A phenylalanine juts from a helix near the target's N-terminus, beside a stretch of nonpolar side chains fringed with lysine and arginine. It belongs to a 4-vinyl reductase 4VR domain-containing protein from a Candidatus Lokiarchaeota archaeon, paired here with a 68-residue helical minibinder. All structures are modelled, so every effect on binding is a prediction, not a measurement.

Target: MSKDALKFFQSYVNEMIDVGGENLPKSISSRLGAKLAKIYKKAGICDIIVGLKKSYEVLKSIPEINETNENSLEVKIQYDECFCPIGGDPDPNNPEKGKIIQESICIPYTIGFLNEFNPNYNYDGAVEQCILSSGQKTCKYVLHRTLKEENNNHY

Starting binder: DAHLDFVDALEREVKAKGGPQEALEMLDFIREELRAAGGNSVARKAIFPLAMIFVYMMVEFWDEEHNN

Computed backbone of the complex, before any changes:
């Protein structure tokens, strides 16, 4: 695959954010993650940690996933280059770009994947470190889940 | 329709190489999303680049496993 083709799609991602705001990329990213989870489950992947690692490895990243407790995950993603496959080159002087991409694309993709893989839970998450904001080769997410029956917060 | 033509061309290339089923299934999903968006250029601008990044990365990952 051509690196020029990847750069071309990354420039479109930036235009999409400018034109469509954050909600449209959130929806599409979530559906992409969910579709990938369906594909992996159909292929016989039963372990959600294995599936989640594979979902990052296809982006040429090196994931490290730690279960911090039964309902929480910490994900560290190492890249070979200081280069995000979705957002392109990091820009430490424009951290809002990195934040928008993480909140509108990376996290919704991850959550969409996890919710499809384990449909009894609702997952959420937050970015603690982004390669596009820090100029380092690592992204870090914290992810949490709640059982769907527990989403009702009436006291 | 340039987006659908690109999807079809990439699908043919992946099939010709004997490429990963995951990429073919993702291409099918992308085609359906593009058709559902129709002439809505805002939706297509969101669907096409995001989806193509994942498919290109899937195929490149597969190529490196089998042809490296």
């Amino acid at each position: 695959m051509s690196k020029d083709a990847l750069k071309f799609f990354q420039s479109y991602v930036n235009e999409m954010i400018d034109v469509g705001g954050e909600n449209l990329p959130k929806s599409i990213s979530s559906r992409l993650g969910a579709k990938l989870a369906k594909i992996y489950k159909k292929a016989g992947i039963c372990d959600i940690i294995v599936g989640l690692k594979k979902s990052y490895e296809v982006l040429k990243s090196i994931p490290e996933i730690n279960e911090t407790n039964e309902n929480s995950l910490e994900v560290k993603i190492q890249y070979d280059e200081c280069f995000c496959p979705i957002g392109g080159d990091p820009d430490p002087n424009n951290p809002e770009k990195g934040k928008i991409i993480q909140e509108s694309i990376c996290i919704p993709y991850t959550i969409g994947f996890l919710n499809e893989f384990n449909p009894n839970y609702n997952y959420d998450g937050a970015v603690e470190q982004c390669i596009l904001s820090s100029g380092q080769k690592t992204c870090k997410y914290v992810l949490h889940r709640t059982l769907k029956e527990e989403n009702n917060n009436h006291y | 329709d340039a987006h659908l033509d690109f999807v079809d061309a990439l699908e043919r290339e992946v099939k010709a190489k004997g490429g990963p089923q995951e990429a073919l299934e993702m291409l099918d999903f992308i085609r359906e999303e593009l058709r559902a968006a129709g002439g809505n250029s805002v939706a297509r601008k969101a669907i096409f680049p995001l989806a193509m990044i994942f498919v290109y990365m899937m195929v490149e990952f597969w190529d490196e496993e089998h042809n490296n």

Each candidate mutates the parent, the best binder so far, and is compared with it.

Q: Binder Glu33 pairs with target Arg31, Ile53 touches target Leu6 and Phe9, and Glu60 meets target Met1 and Lys60. Would Glu33→Lys, Ile53→Met and Glu60→Leu likely compromise the hold?

A: Yes, the predicted loss is large, and no reliable pose emerges. Removing the acids from two salt bridges may contribute.

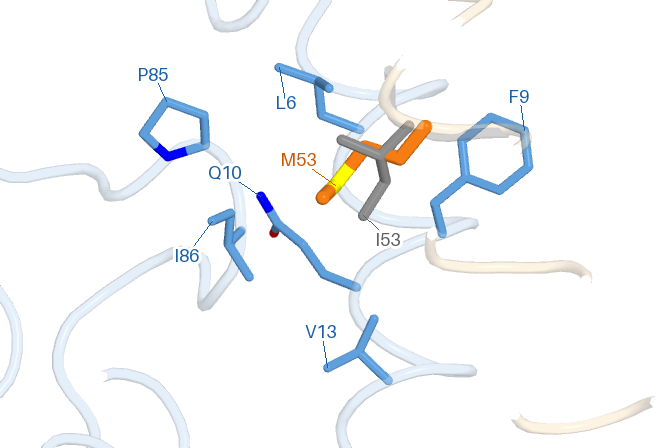
Ile53→Met near target Leu6, Phe9 and Pro85, with the old side chain gray, the new orange and target residues blue. The close-ups each come from a single predicted structure, whose polar contacts are dashed; some don't hold up in repeat predictions, and the text doesn't count them.

Q: Binder Pro49, in helix 3, rests against target Tyr12. Would you expect Pro49→Gly to loosen the hold?

A: No, the modelled hold tightens, and this becomes the parent. Glycine only grazes target Phe9, Tyr12 and Val13, while binder Ile53 gains target Pro85. Removing the ring probably lets the helix settle closer.

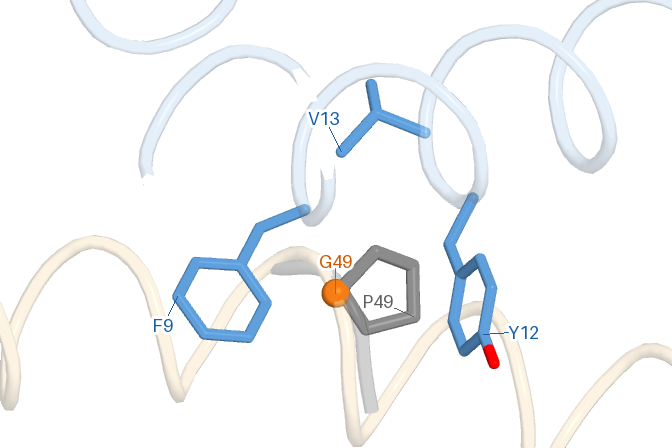
Pro49→Gly beside target Phe9, Tyr12 and Val13.

Q: Binder Glu22 brushes target Ile39, Ala51 brushes target Leu32, and Glu64 pairs with target Lys60. Are Glu22→Gly, Ala51→Arg and Glu64→Asp positive, negative or null for affinity?

A: Strongly negative, by prediction. Asp64 keeps the salt bridge. Arg51 hydrogen-bonds to target Ile28's backbone but approaches target Arg31, suggesting repulsion.

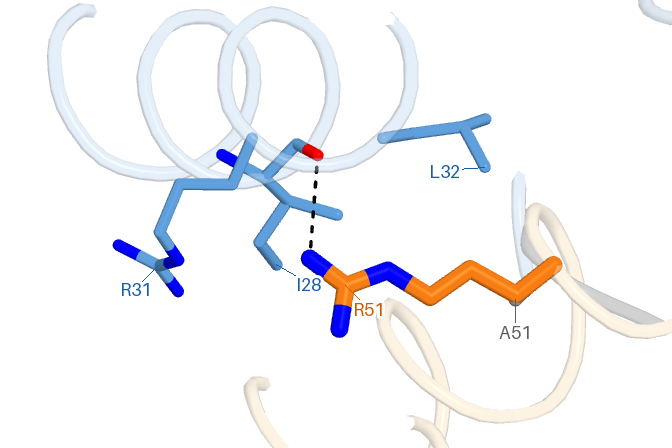
Ala51→Arg beside target Ile28, Arg31 and Leu32.

Q: Binder His3 hydrogen-bonds to target Tyr12, Glu33 pairs with target Arg31, and Met58 touches target Val58. How is binding affected by His3→Arg, Glu33→Arg and Met58→Ser?

A: Very negatively, in the model. Arg33 faces a like charge and the other two contacts fade, so all three could contribute.

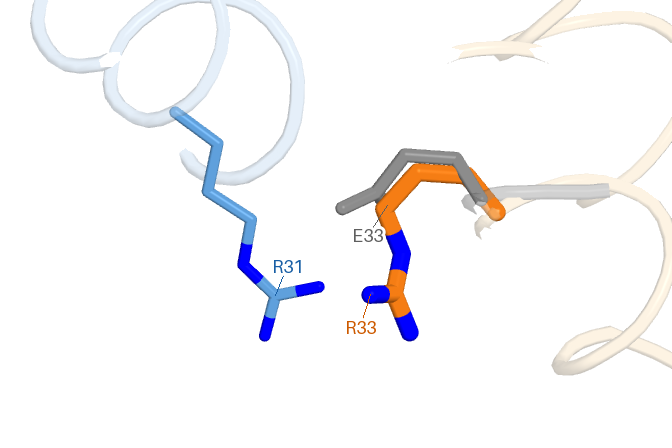
Glu33→Arg opposite target Arg31.

Q: Binder Phe29 covers target Arg31, Leu32 and Lys35; Met57 touches target Met1, Leu6, Leu59 and Lys60; Glu64 pairs with that last lysine. Would Phe29→Ile, Met57→Ile and Glu64→Asp compromise the grip?

A: Yes, the computed grip is far weaker. Ile29 retains only target Lys35, and Ile57 trades target Met1 and Lys60 for Pro85. Isoleucine may lack the reach.

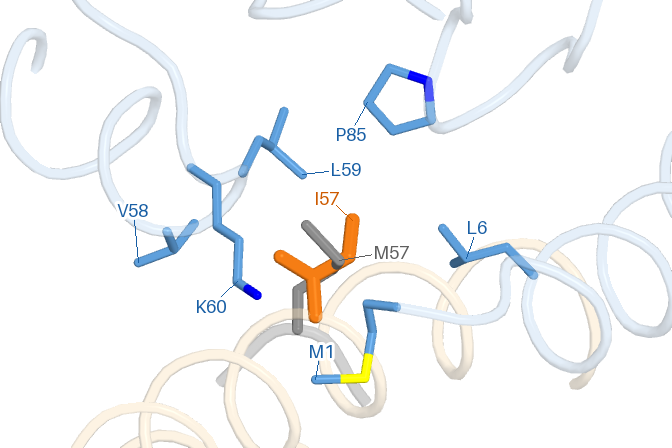
Met57→Ile among target Leu6, Leu59, Lys60 and Pro85.

Q: Binder Phe48 and, faintly, Gly49 meet target Phe9 and Tyr12, while Tyr56 lies along target Ala5, Leu6 and Phe9. Should Phe48→Ile, Gly49→Met and Tyr56→Leu loosen the hold?

A: Yes, it is predicted to loosen. Met49 touches both target rings, but Ile48 disengages and Leu56 loses tyrosine's hydrogen bond to target Ser2's backbone. Lost aromatic surface and crowding are both plausible causes.

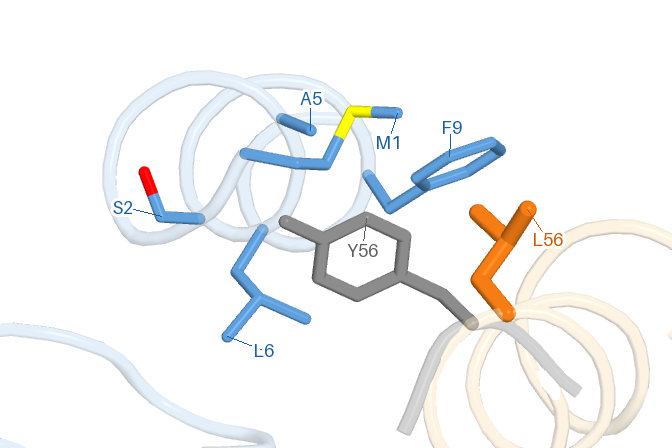
Tyr56→Leu near target Ser2, Ala5, Leu6 and Phe9.

Q: Binder Leu10 has no lasting target contact, Ala51 grazes target Leu32, and Phe54 sits among target Leu32, Val58, Leu59 and Tyr109. How do Leu10→Tyr, Ala51→His and Phe54→Trp rate for affinity?

A: Positive, by prediction, and all three carry forward. Trp54 reaches target Ile86 and hydrogen-bonds to target Tyr109, His51 leans on target Leu32, and Tyr10 stays off the interface. Fuller packing may explain the shared gain.

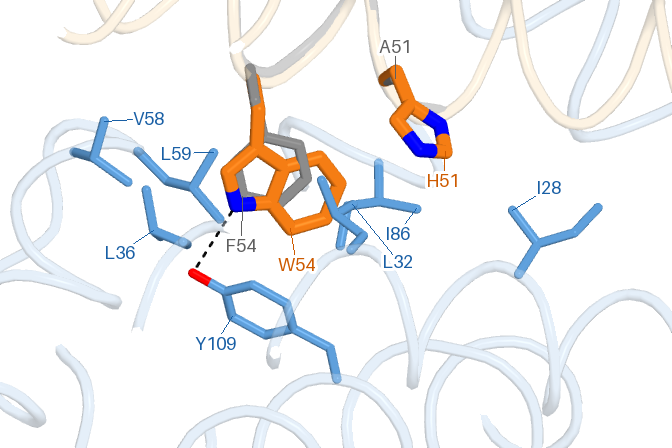
Phe54→Trp and Ala51→His among target Leu32, Leu59, Ile86 and Tyr109.

Q: Binder Glu25 meets target Ile39 and Lys42, Phe29 covers target Arg31 and Lys35, and Met52 touches target Phe9. What do Glu25→Asn, Phe29→Glu and Met52→Ser do to binding?

A: Predicted binding falls sharply. Glu29 forms a salt bridge with target Lys35, apparently too little to offset losing the ring and the bridge to target Lys42.

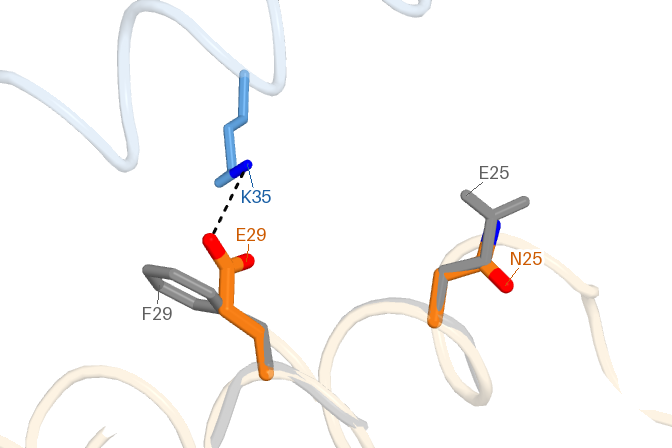
Phe29→Glu and Glu25→Asn with target Lys35, the old binder overlaid on the new pose.

Q: Binder Met26 touches target Leu32 and Ile39, Ala46 touches target Met16, and Phe61 skims target Lys60. Would Met26→Leu, Ala46→Gly and Phe61→Lys likely compromise the hold?

A: Unlikely; the modelled hold tightens, making this the parent. Leu26 keeps target Leu32, while Gly46 and Lys61 make only glancing contact. Binder Val42 and Ala43 gain target Leu24, hinting that helix 3 seats better, though no single mutation can be credited.

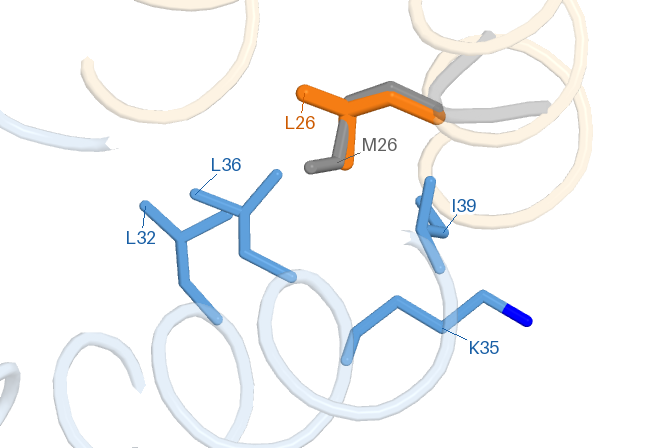
Met26→Leu near target Leu32, Lys35, Leu36 and Ile39.

Q: Binder Gly49 skims target Phe9 and Tyr12, Trp54 nestles among target leucines and Tyr109, and Glu60 pairs with target Lys60. Would you expect Gly49→Val, Trp54→Arg and Glu60→Phe to loosen the grip?

A: Yes, the computed grip loosens. Val49 meets both rings, Phe60 forfeits the salt bridge, and Arg54 makes hydrogen bonds but loses target Leu32 and Leu36. A charge probably suits that greasy pocket poorly.

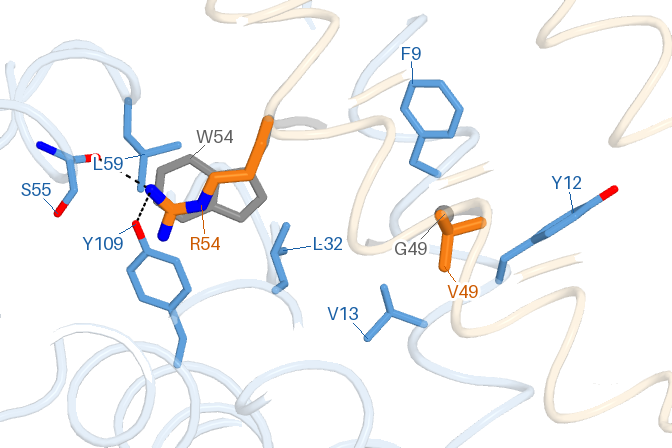
Trp54→Arg and Gly49→Val with target Phe9, Tyr12, Ser55 and Tyr109.

Q: Binder Glu25 pairs with target Lys42, Phe29 covers target Arg31 and Lys35, and Leu50 tucks against target Val13, Ser29, Leu32 and Ile105. Are Glu25→Asp, Phe29→Asn and Leu50→Arg positive, negative or null?

A: Strongly negative for predicted affinity. With no trustworthy pose, the cost of burying arginine is only a guess at the cause.

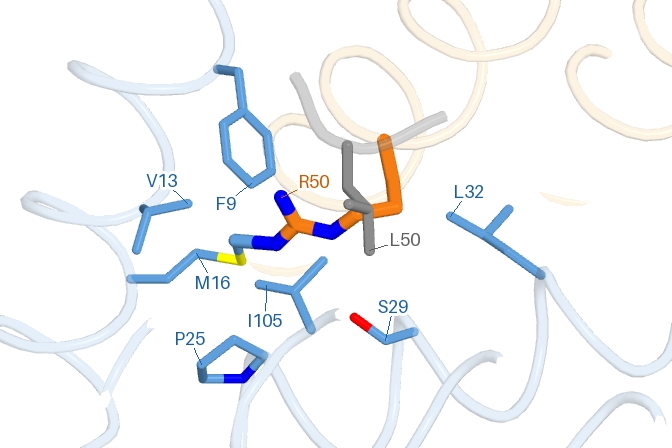
Leu50→Arg among target Val13, Ser29, Leu32 and Ile105.

Q: Binder Lys45 touches target Tyr12 and pairs with target Glu15. How is binding affected by Lys45→Arg?

A: Hardly at all, in the model, so the parent stays. Arginine keeps both partners, suggesting either positive side chain serves.

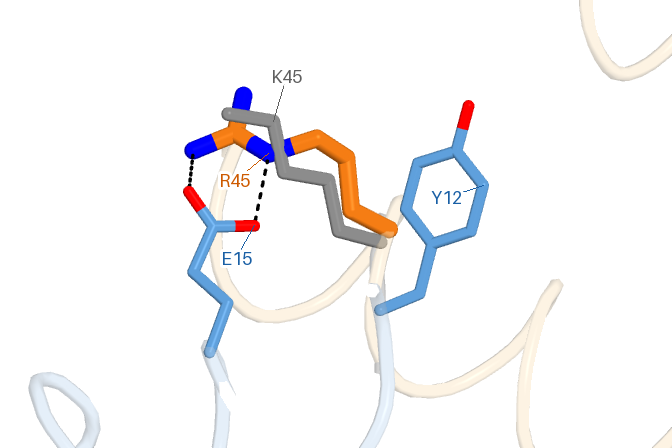
Lys45→Arg beside target Tyr12 and Glu15.

Q: Binder Glu22 touches target Ile39, Gly49 skims target Phe9 and Tyr12, and Ile53 meets target Leu6, Phe9 and Pro85. Would Glu22→Ile, Gly49→Ala and Ile53→Val compromise the hold?

A: Unlikely; the predicted hold is about the same, and the parent stays. Ile22 adds target Tyr40 and Ala49 meets both neighbouring rings, while Val53 keeps only target Pro85. Gains and losses may cancel.

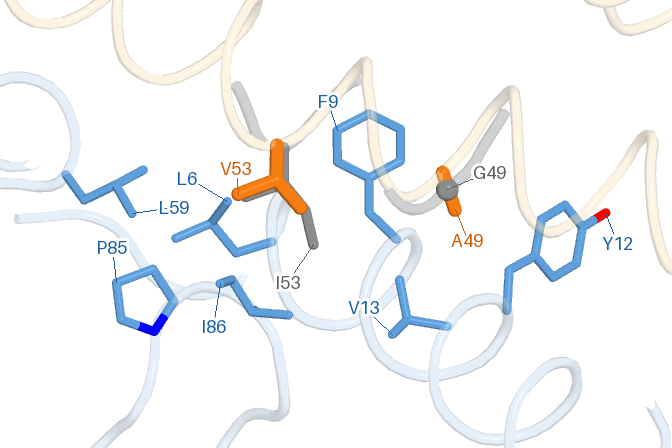
Ile53→Val and Gly49→Ala near target Leu6, Phe9, Tyr12 and Pro85.

Q: Binder Gly49 lightly brushes target Phe9, Tyr12 and Val13. Would you expect Gly49→Leu alone to loosen the hold?

A: Yes, the modelled hold loosens. Leucine contacts both rings, but binder His3 loses its packing against target Tyr12, and binder Phe6 leaves target Phe9. The bulk probably props helix 1 away.

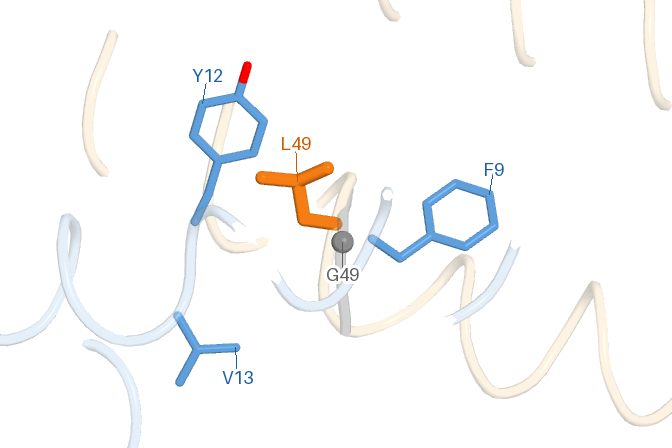
Gly49→Leu against target Phe9, Tyr12 and Val13.

Q: Binder Glu33 and Lys45 pair with target Arg31 and Glu15 respectively, and Gly49 grazes target Phe9 and Tyr12. How do Glu33→Lys, Lys45→Tyr and Gly49→Tyr rate for affinity?

A: Negative, by prediction. Both tyrosines touch target Tyr12, and Tyr49 also meets target Phe8 and Phe9. Losing both salt bridges, perhaps with crowding, seems to outweigh that.

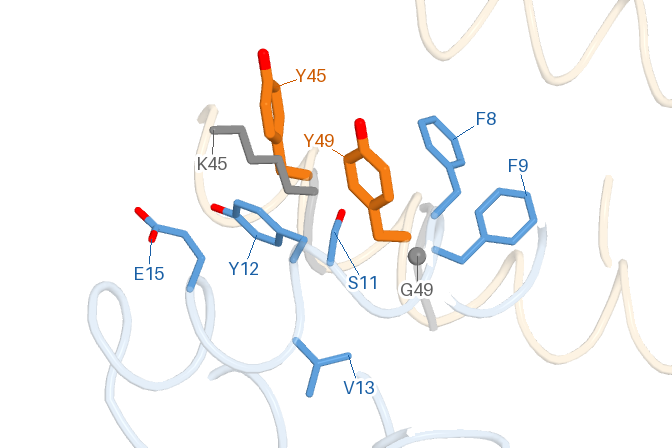
Gly49→Tyr and Lys45→Tyr near target Phe8, Phe9, Tyr12 and Glu15.

Q: Binder Leu26 rests on target Leu32. How does Leu26→Ile affect binding?

A: Computed binding is essentially unchanged, and the parent stays. Ile26 adds target Ile39 while binder Trp54 loses target Leu36, possibly an even trade.

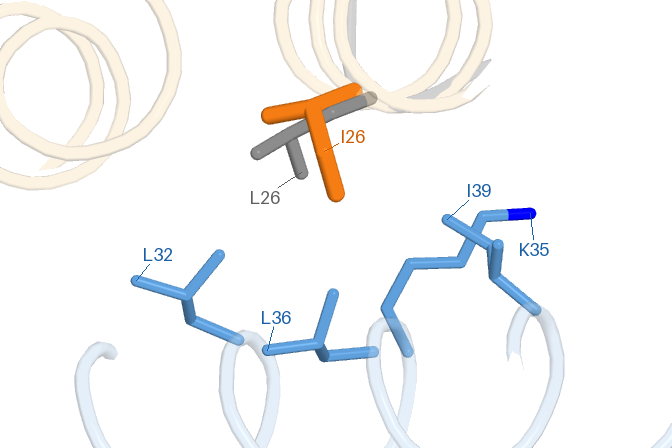
Leu26→Ile near target Leu32, Leu36 and Ile39.

The best design overall carries Leu10→Tyr, Met26→Leu, Ala46→Gly, Pro49→Gly, Ala51→His, Phe54→Trp and Phe61→Lys, and is predicted to bind far better than the start.

Final binder: DAHLDFVDAYEREVKAKGGPQEALELLDFIREELRAAGGNSVARKGIFGLHMIWVYMMVEKWDEEHNN

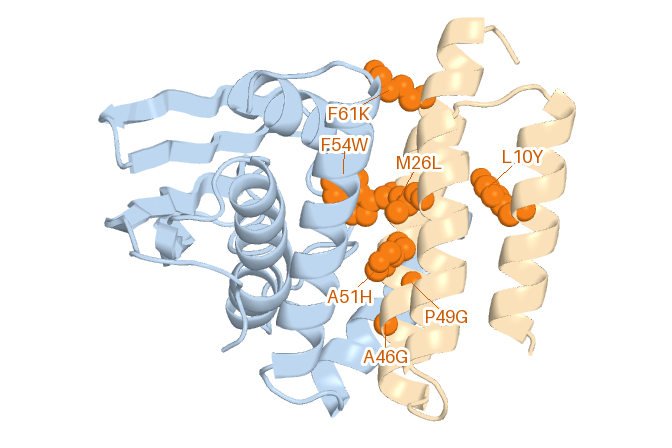
The final complex, with the target pale blue, the binder pale orange and side chains that differ from the start as orange spheres.

The predictions favor a largely nonpolar face on binder helix 3. Phe48, Met52, Ile53 and Tyr56 surround target Phe9, Leu50 and Trp54 fill in around target Leu32, and Met57 reaches target Leu6 and Leu59. Position 49 does best small: glycine beats both proline and leucine in direct comparisons, and alanine is tolerated in combination.

Around that core, on evidence mostly from combined mutations, they favor an aromatic ring at binder position 29 and complementary charges: acids at 25, 33 and 60 facing target Lys42, Arg31 and Lys60, and lysine or arginine at 45 facing target Glu15. They disfavor bulk at binder position 49, positive charge near target Arg31, and arginine at the nonpolar binder positions 50 and 54.